# Substitutions in a nanobody directed at a *Saccharomonospora* regulator

The target is a putative transcriptional regulator from *Saccharomonospora*.

Target sequence, possibly a single domain: METSQLLKGVLDLAVLAVLRQGDGYGYDVLRRLRQSGLDEVGDASVYGTLRRLYKAGLLTTYVVASEEGPHRKYYGLNDLGRARLTESATTWRGFAATMERLLGEDP

Starting nanobody, numbered sequentially along the chain: DVQLQASGGGSVQAGGSLRLSCVASQNIDRFPMMGWYRQVPGSQRERVALITKKGTDYAGSVEGRFTISRDNAKNSIYLQMNNLKPEDSAVYYCRAVSRRDYWGQGTQVTVSS

This is the structural model for those sequences.
Amino acid sequence: METSQLLKGVLDLAVLAVLRQGDGYGYDVLRRLRQSGLDEVGDASVYGTLRRLYKAGLLTTYVVASEEGPHRKYYGLNDLGRARLTESATTWRGFAATMERLLGEDP
Amino acid sequence: DVQLQASGGGSVQAGGSLRLSCVASQNIDRFPMMGWYRQVPGSQRERVALITKKGTDYAGSVEGRFTISRDNAKNSIYLQMNNLKPEDSAVYYCRAVSRRDYWGQGTQVTVSS
Repeated sequence: METSQLLKGVLDLAVLAVLRQGDGYGYDVLRRLRQSGLDEVGDASVYGTLRRLYKAGLLTTYVVASEEGPHRKYYGLNDLGRARLTESATTWRGFAATMERLLGEDP
Repeated sequence: DVQLQASGGGSVQAGGSLRLSCVASQNIDRFPMMGWYRQVPGSQRERVALITKKGTDYAGSVEGRFTISRDNAKNSIYLQMNNLKPEDSAVYYCRAVSRRDYWGQGTQVTVSS
């Protein structure tokens, strides 16, 4: 099973978890995911996930402009997004605990 | 079409406890998220605690002191507030979210130093 197949199942959770730590623009989110050890995550996957979560009503967006630089679109977690993270994290922890027991079980 | 009735507010001294209740007019299983919010005059409402079927989320300022819970049989959520501080004084509102936002009328909490 390829790492990319595992990532498909958890990328939404990972993006929500990053945004819980603080708002970010798309490249910032990608960078934080890679720094956390998801080295193989691609730009398109992260931006697609952010768009999907925003369309699902789980994120806020705002623009930060400067007098001299380009504006950036920041994403933040709204309360529905926090609720989704809570649900998904609980589901993941239960799944991971089951898998660890199966993999570590000694007959 | 959904009504939320919040109650349980009052006055206590710092270090005291209060328990807020919010009763919904419909089965609360239909709401992906319910929660408690608070508002001090002149400020926006702020999140205090959220509850879903599988978990809870707390604002950092109340974590460890407040506990949100639900009772599906009574169509209710609760907020147990322990070790109250003067900065917890506010009007507390319950919220239920589905396709629409529903808010209760609020209940006043006043904490004296």

All structures and effects on binding described here are computed rather than measured, and each outcome reflects a model's assessment of the predicted interface.

## Design 1: p.Thr52Ser + p.Lys54Asn

The CDR2 pair p.Thr52Ser + p.Lys54Asn is predicted to destabilize the complex greatly. In the starting nanobody, which remains the incumbent, Thr52 rests against target Ala83 and Glu87 and hydrogen bonds to the latter. Lys54 lies along target Glu87 and Thr90, bonding to both through its backbone, and also hydrogen bonds to target Thr91. The variant cannot be placed reliably, but shorter side chains may cover this helix less well.

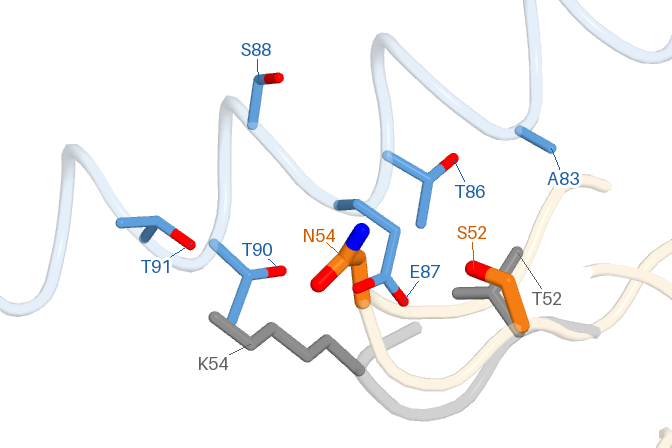
Binder p.Thr52Ser + p.Lys54Asn overlaid on the incumbent's pose, with old side chains gray, new ones orange and target residues, including Ala83, Glu87 and Thr90, blue. These views use one predicted model apiece and draw its polar contacts as dashes; the text goes by what most predictions agree on, which may be fewer bonds.

## Design 2: p.Thr52Asp + p.Gly55Asn + p.Thr56Asn

A large reduction in affinity is expected from p.Thr52Asp + p.Gly55Asn + p.Thr56Asn. Binder Gly55 and Thr56 only graze the target around Thr86, whereas Thr52 bonds to target Glu87. An aspartate could repel that glutamate, although no dependable structure supports this inference.

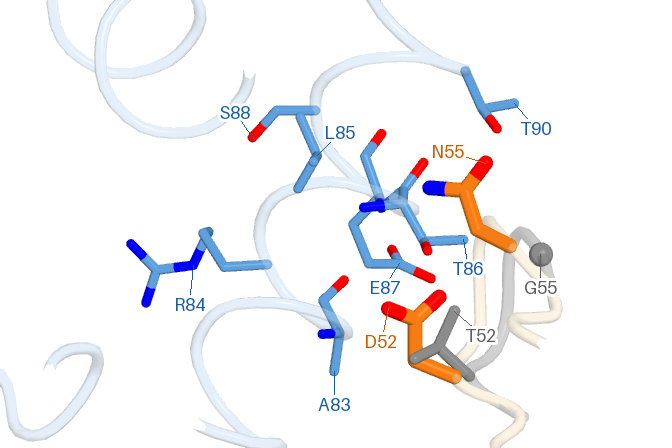
Binder p.Thr52Asp + p.Gly55Asn superposed on the incumbent's pose near target Ala83, Thr86 and Glu87.

## Design 3: p.Leu50Asn + p.Val97Ile

Combining p.Leu50Asn + p.Val97Ile is predicted to destabilize the complex severely. In the incumbent, CDR2 Leu50 leans on target Asp79 and CDR3 Val97 on target Leu80. Asparagine removes nonpolar surface and isoleucine adds bulk, so either might disturb the fit; the new arrangement is uncertain.

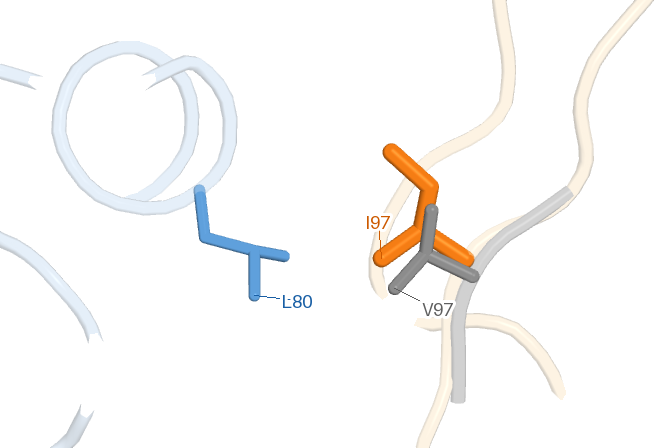
Binder p.Val97Ile overlaid on the incumbent's pose beside target Leu80.

## Design 4: p.Met33Gln + p.Lys54Glu + p.Thr56Ile

With p.Met33Gln + p.Lys54Glu + p.Thr56Ile, affinity is expected to fall sharply. CDR1 Met33 originally covers target Asp79, Leu80 and Ala83, a partly nonpolar patch that glutamine may suit less well. The charge reversal at binder position 54 could also repel target Glu87. Without a credible pose, neither effect can be separated from the change at peripheral Thr56.

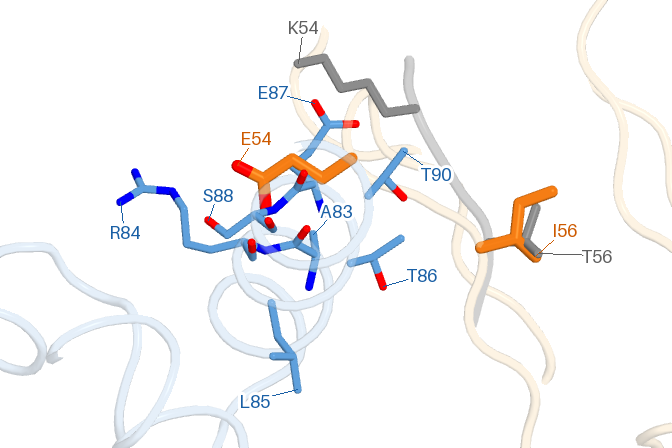
Binder p.Lys54Glu + p.Thr56Ile superposed on the incumbent's pose near target Thr86, Glu87 and Thr90.

## Design 5: p.Gly55Tyr + p.Val97Ile

Strong destabilization is predicted for p.Gly55Tyr + p.Val97Ile. Binder Gly55 skims target Thr86 and Glu87, and an aromatic replacement may crowd the helix or restrict the loop's backbone. Isoleucine again enlarges the side chain facing target Leu80. The model settles on no clear binding mode.

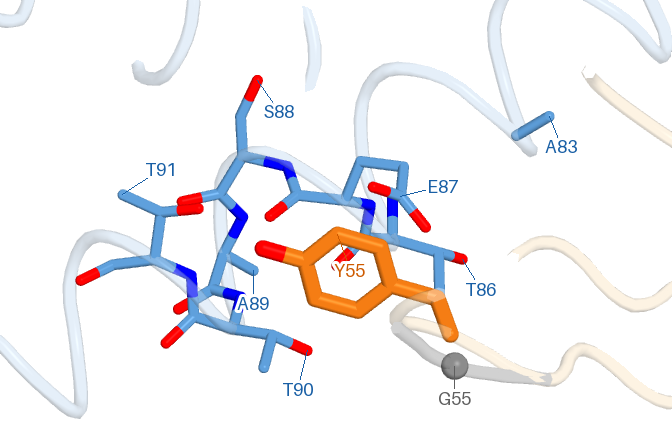
Binder p.Gly55Tyr overlaid on the incumbent's pose near target Thr86, Glu87 and Thr90.

## Design 6: p.Gly55Ser + p.Thr56His + p.Val97Lys

The set p.Gly55Ser + p.Thr56His + p.Val97Lys is expected to reduce affinity greatly. Both CDR2 residues grow beside target Thr86, while a charged lysine replaces the valine against target Leu80. Spoiling that hydrophobic contact is a plausible cost, though the variant's own contacts are unresolved.

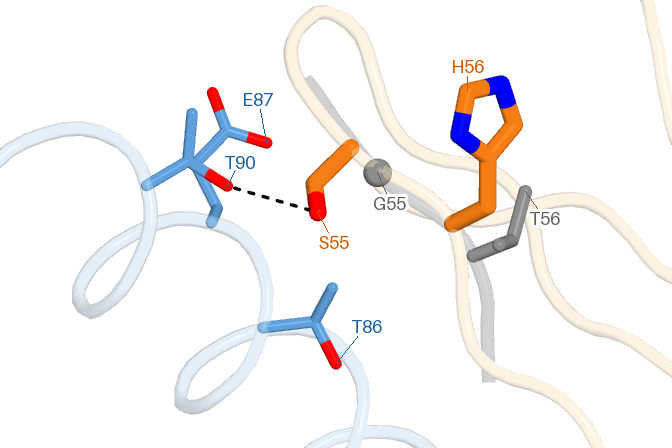
Binder p.Gly55Ser + p.Thr56His with target Thr86, Glu87 and Thr90.

## Design 7: p.Leu50Phe + p.Lys54Arg + p.Gly55Thr

Introducing p.Leu50Phe + p.Lys54Arg + p.Gly55Thr is predicted to destabilize the complex severely. Arginine preserves the positive charge near target Glu87, but phenylalanine puts a rigid ring where leucine meets target Asp79, and β-branched threonine replaces a flexible glycine. No trustworthy pose emerges to distinguish their effects.

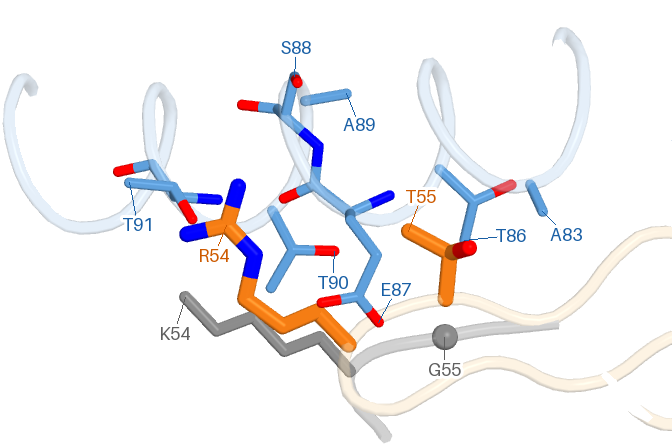
Binder p.Lys54Arg + p.Gly55Thr superposed on the incumbent's pose near target Glu87, Thr90 and Thr91.

## Design 8: p.Lys54Thr + p.Val97Ile

Much lower affinity is expected for p.Lys54Thr + p.Val97Ile. Threonine lacks the charge and reach of binder Lys54, which spans target Glu87, Thr90 and Thr91. However, the placement is uncertain, and the isoleucine facing target Leu80, shared with designs 3 and 5, may also contribute.

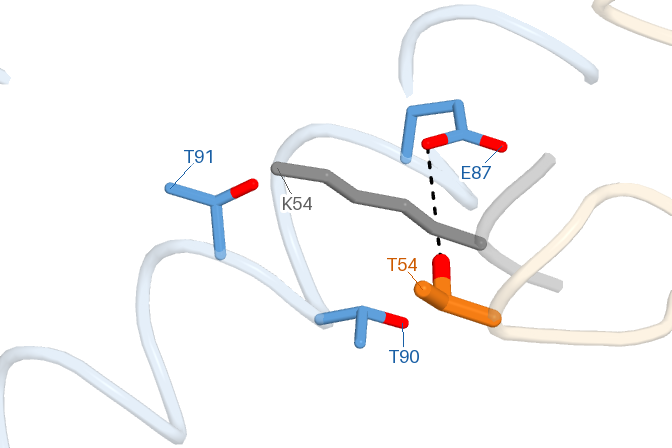
Binder p.Lys54Thr with target Glu87, Thr90 and Thr91.

## Design 9: p.Leu50Phe + p.Lys54Arg

The pair p.Leu50Phe + p.Lys54Arg is predicted to destabilize the complex, leaving the starting nanobody as the incumbent. Binder Phe50 contacts target Arg82 and Ala83 instead of Asp79, and binder Met33 loses target Leu80. Arg54 retains most of the lysine's contacts, apart from the backbone hydrogen bond to target Thr90. The loss is milder than in design 7, which differs only by p.Gly55Thr, suggesting that threonine there is itself costly.

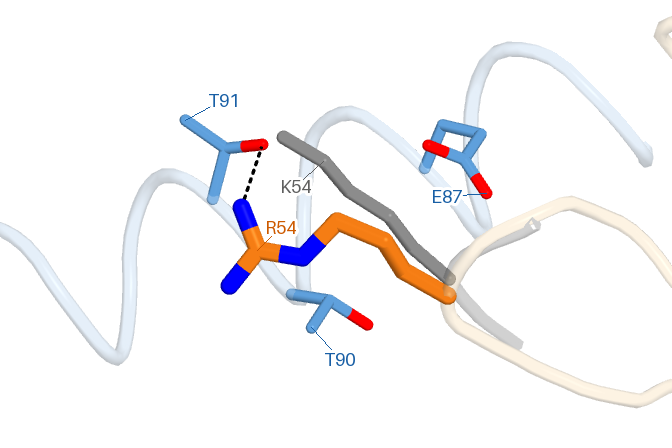
Binder p.Lys54Arg beside target Glu87, Thr90 and Thr91.

## Design 10: p.Met33Ala + p.Lys54Arg + p.Tyr58Ser

Combining p.Met33Ala + p.Lys54Arg + p.Tyr58Ser is predicted to stabilize the complex, and all three pass into the new incumbent. Binder Arg54 forms a salt bridge with target Glu87, hydrogen bonds to that residue's backbone and lies against target Thr90 and Thr91. Its broad, positive guanidinium group suits this acidic, polar surface.

Binder Ala33 gives up the methionine's packing and only brushes target Ala83, while Ser58 just reaches target Arg20, whereas tyrosine makes no lasting contact. Binder Pro32, Leu50 and Thr52 gain packing against target Leu80, Arg82 and Thr86, respectively. The smaller side chains may let the nanobody settle more closely, but no substitution can be credited alone.

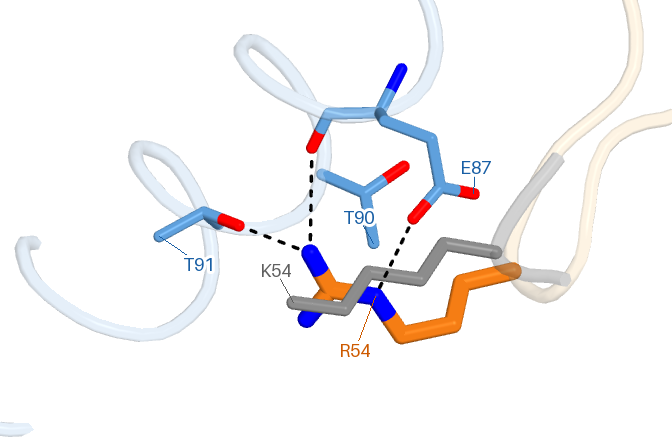
Binder p.Lys54Arg with target Glu87, Thr90 and Thr91.

## Design 11: p.Lys53Arg + p.Arg95Lys

The exchange p.Lys53Arg + p.Arg95Lys is expected to enhance affinity, and both substitutions join the incumbent. Each preserves charge and contact: CDR2 position 53 keeps its backbone hydrogen bond to target Glu87, and CDR3 position 95 its salt bridge to target Asp79. Binder Arg54 gains packing against Glu87, while framework Tyr37 loses its packing on Asp79 and framework Arg47 its salt bridge to it. These mixed shifts do not clearly explain the gain.

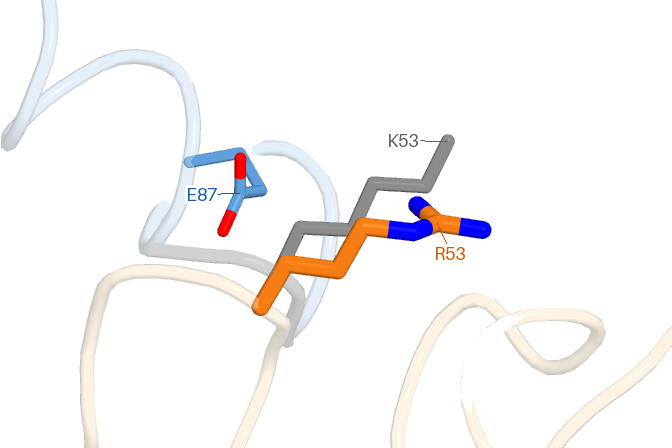
Binder p.Lys53Arg beside target Glu87.

## Design 12: p.Arg54Gly + p.Ser98Leu

Relative to this incumbent, p.Arg54Gly + p.Ser98Leu is predicted to destabilize the complex greatly. Of the arginine's network, glycine retains only the backbone hydrogen bond to target Thr90. Binder Thr52 also loses its hold on target Glu87 and trades packing for a hydrogen bond at target Thr86. CDR3 position 98 stays marginal to target Leu80, so removing the arginine is the likelier cause.

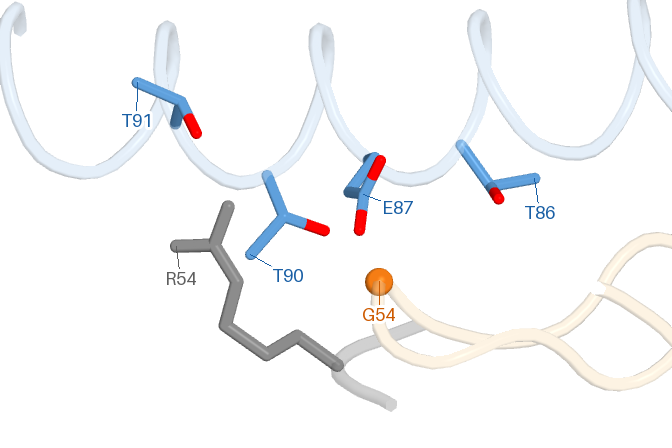
Binder p.Arg54Gly with target Thr86, Glu87, Thr90 and Thr91.

## Design 13: p.Thr56Arg + p.Lys95Leu + p.Ser98Gly

A steep reduction in affinity is expected from p.Thr56Arg + p.Lys95Leu + p.Ser98Gly. Leucine cannot reproduce the salt bridge between binder Lys95 and target Asp79. Binder Thr56 and Ser98 make only glancing contacts, but with the complex poorly defined, their replacements cannot be dismissed.

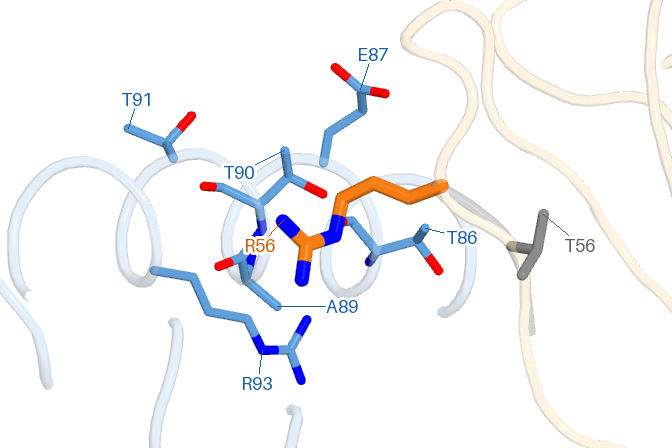
Binder p.Thr56Arg overlaid on the incumbent's pose near target Thr86, Thr90 and Arg93.

## Design 14: p.Thr52Ile + p.Val97Leu + p.Ser98Ala

For p.Thr52Ile + p.Val97Leu + p.Ser98Ala, the prediction is a much less stable complex. Isoleucine keeps the branching of binder Thr52 but has no hydroxyl to offer target Glu87. Leucine may also fit poorly where Val97 meets target Asp79 and Leu80. No reliable pose is available to check either inference.

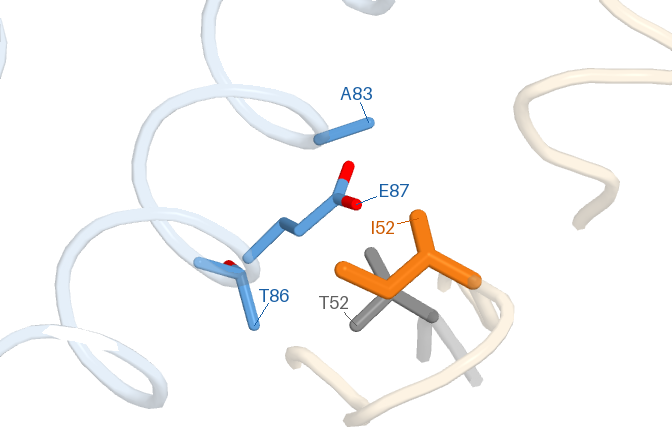
Binder p.Thr52Ile with target Ala83, Thr86 and Glu87.

## Design 15: p.Thr52Pro + p.Gly55Ser

Together, p.Thr52Pro + p.Gly55Ser are expected to reduce affinity sharply. Proline preserves the packing against target Ala83, Thr86 and Glu87 but loses the hydrogen bond to Glu87, and binder Ser55 has no persistent contact. Binder Arg54 loses its packing on target Glu87 and Thr90 and its bond to the Glu87 backbone. Although framework Arg47 regains its salt bridge to target Asp79, the disruption of CDR2 appears to outweigh it.

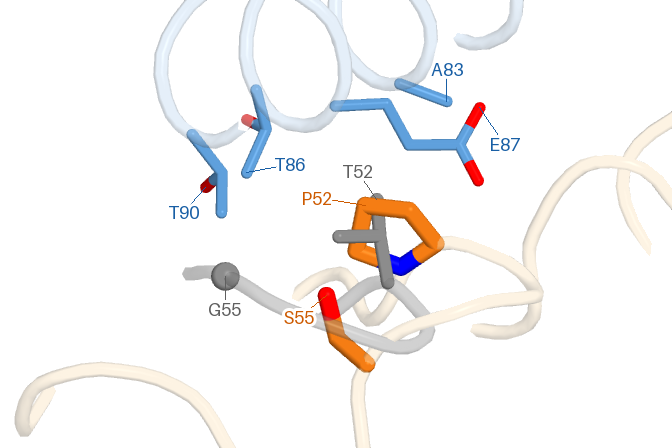
Binder p.Thr52Pro + p.Gly55Ser with target Ala83, Thr86, Glu87 and Thr90.

## Design 16: p.Gly55Leu + p.Ser58Trp

The pair p.Gly55Leu + p.Ser58Trp is predicted to destabilize the complex strongly. Binder Leu55 now rests on target Thr90, Trp58 rests on target Thr86, and Arg99 bonds to the backbone of target Ala56. In exchange, the backbone bonds from binder positions 58 and 53 to target Arg20 and Glu87 disappear, as does the packing of binder Leu50 on target Asp79 and of Arg54 on Thr90. The added bulk seems to displace more useful contacts than it creates.

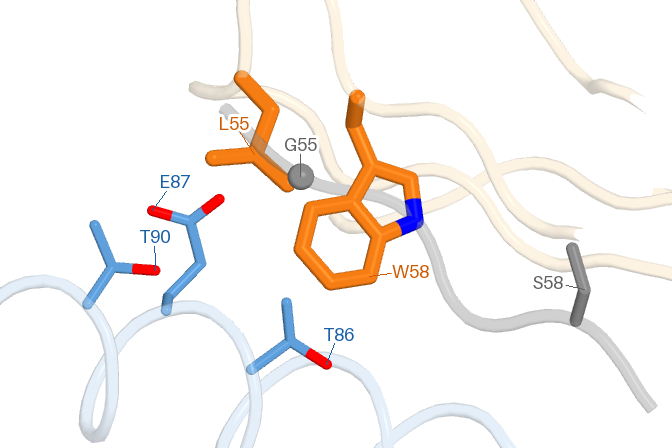
Binder p.Gly55Leu + p.Ser58Trp near target Thr86, Glu87 and Thr90, with the incumbent overlaid on the new pose.

## Design 17: p.Pro32Leu + p.Leu50His + p.Thr52Arg

With p.Pro32Leu + p.Leu50His + p.Thr52Arg, a large loss of affinity is expected. Each alters a packing residue: binder Pro32 against target Leu80, Leu50 against target Asp79 and Arg82, and Thr52 against target Ala83, Thr86 and Glu87. Arginine could complement Glu87 in charge yet be too long for the site, though the variant's geometry is undetermined.

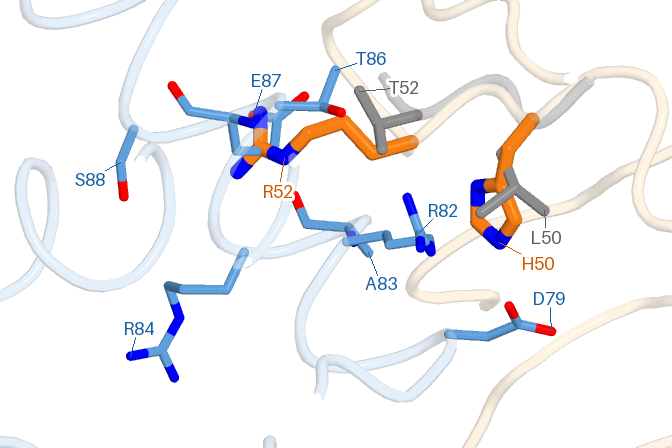
Binder p.Leu50His + p.Thr52Arg superposed on the incumbent's pose near target Asp79, Arg82 and Glu87.

## Design 18: p.Asp57Glu + p.Arg99Ile

Introducing p.Asp57Glu + p.Arg99Ile is predicted to destabilize the complex greatly. In the incumbent, CDR2 Asp57 forms salt bridges with target Arg20 and Arg82, and glutamate's extra methylene may misplace the carboxylate. CDR3 Arg99 scarcely meets target Leu80, but replacing it could alter the loop. No convincing pose separates these possibilities.

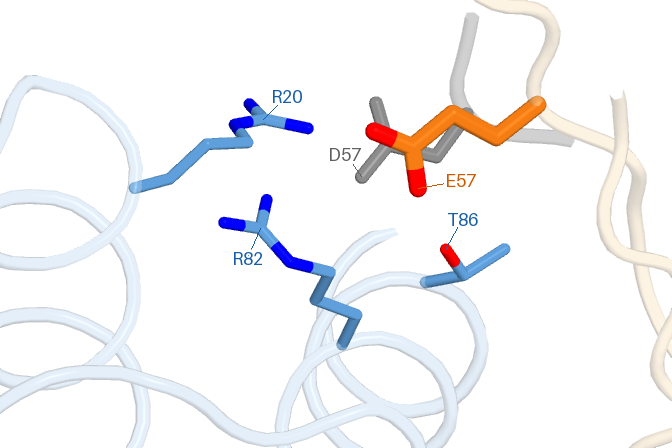
Binder p.Asp57Glu with target Arg20, Arg82 and Thr86.

## The final design: p.Met33Ala + p.Lys53Arg + p.Lys54Arg + p.Tyr58Ser + p.Arg95Lys

Design 11 is the best overall. Its accumulated substitutions are expected to enhance affinity greatly over the starting nanobody, although its interface is modelled with only moderate confidence.

Final sequence: DVQLQASGGGSVQAGGSLRLSCVASQNIDRFPAMGWYRQVPGSQRERVALITRRGTDSAGSVEGRFTISRDNAKNSIYLQMNNLKPEDSAVYYCKAVSRRDYWGQGTQVTVSS

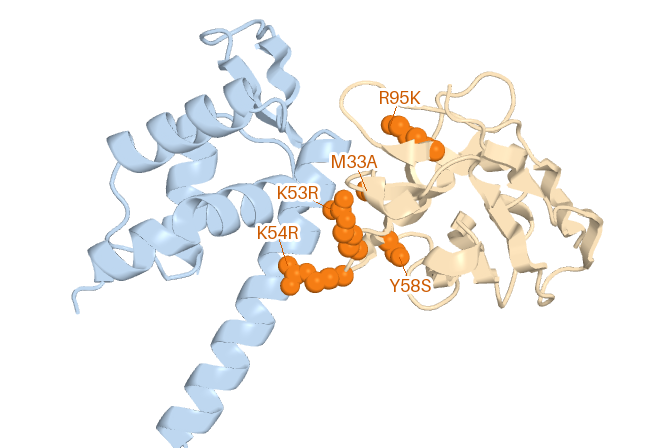
The whole final complex, with the target pale blue, the binder pale orange and side chains that differ from the start as orange spheres.

The predictions favor a binder that complements the charges on this helical surface while packing compactly between them. Around target Glu87, Thr90 and Thr91, they favor a long, positive side chain at binder position 54, supported by backbone hydrogen bonds from positions 53 and 54 and by Thr52, which combines packing with a hydroxyl. Target Asp79 pairs with a positive residue at binder position 95 and accepts a hydrogen bond from framework Tyr37. Target Arg20 and Arg82 are met by the short, acidic Asp57, with the Ser58 backbone also bonding to Arg20. Modest nonpolar residues, binder Pro32, Leu50 and Val97, cover target Asp79, Leu80 and Arg82.

The predictions disfavor designs that shorten binder position 54 or reverse its charge, replace Thr52 or Gly55, neutralize position 95, or add bulk or polarity at positions 50 and 97. Because every design combines substitutions, these preferences are mostly inferred from combinations and remain tentative for any single residue.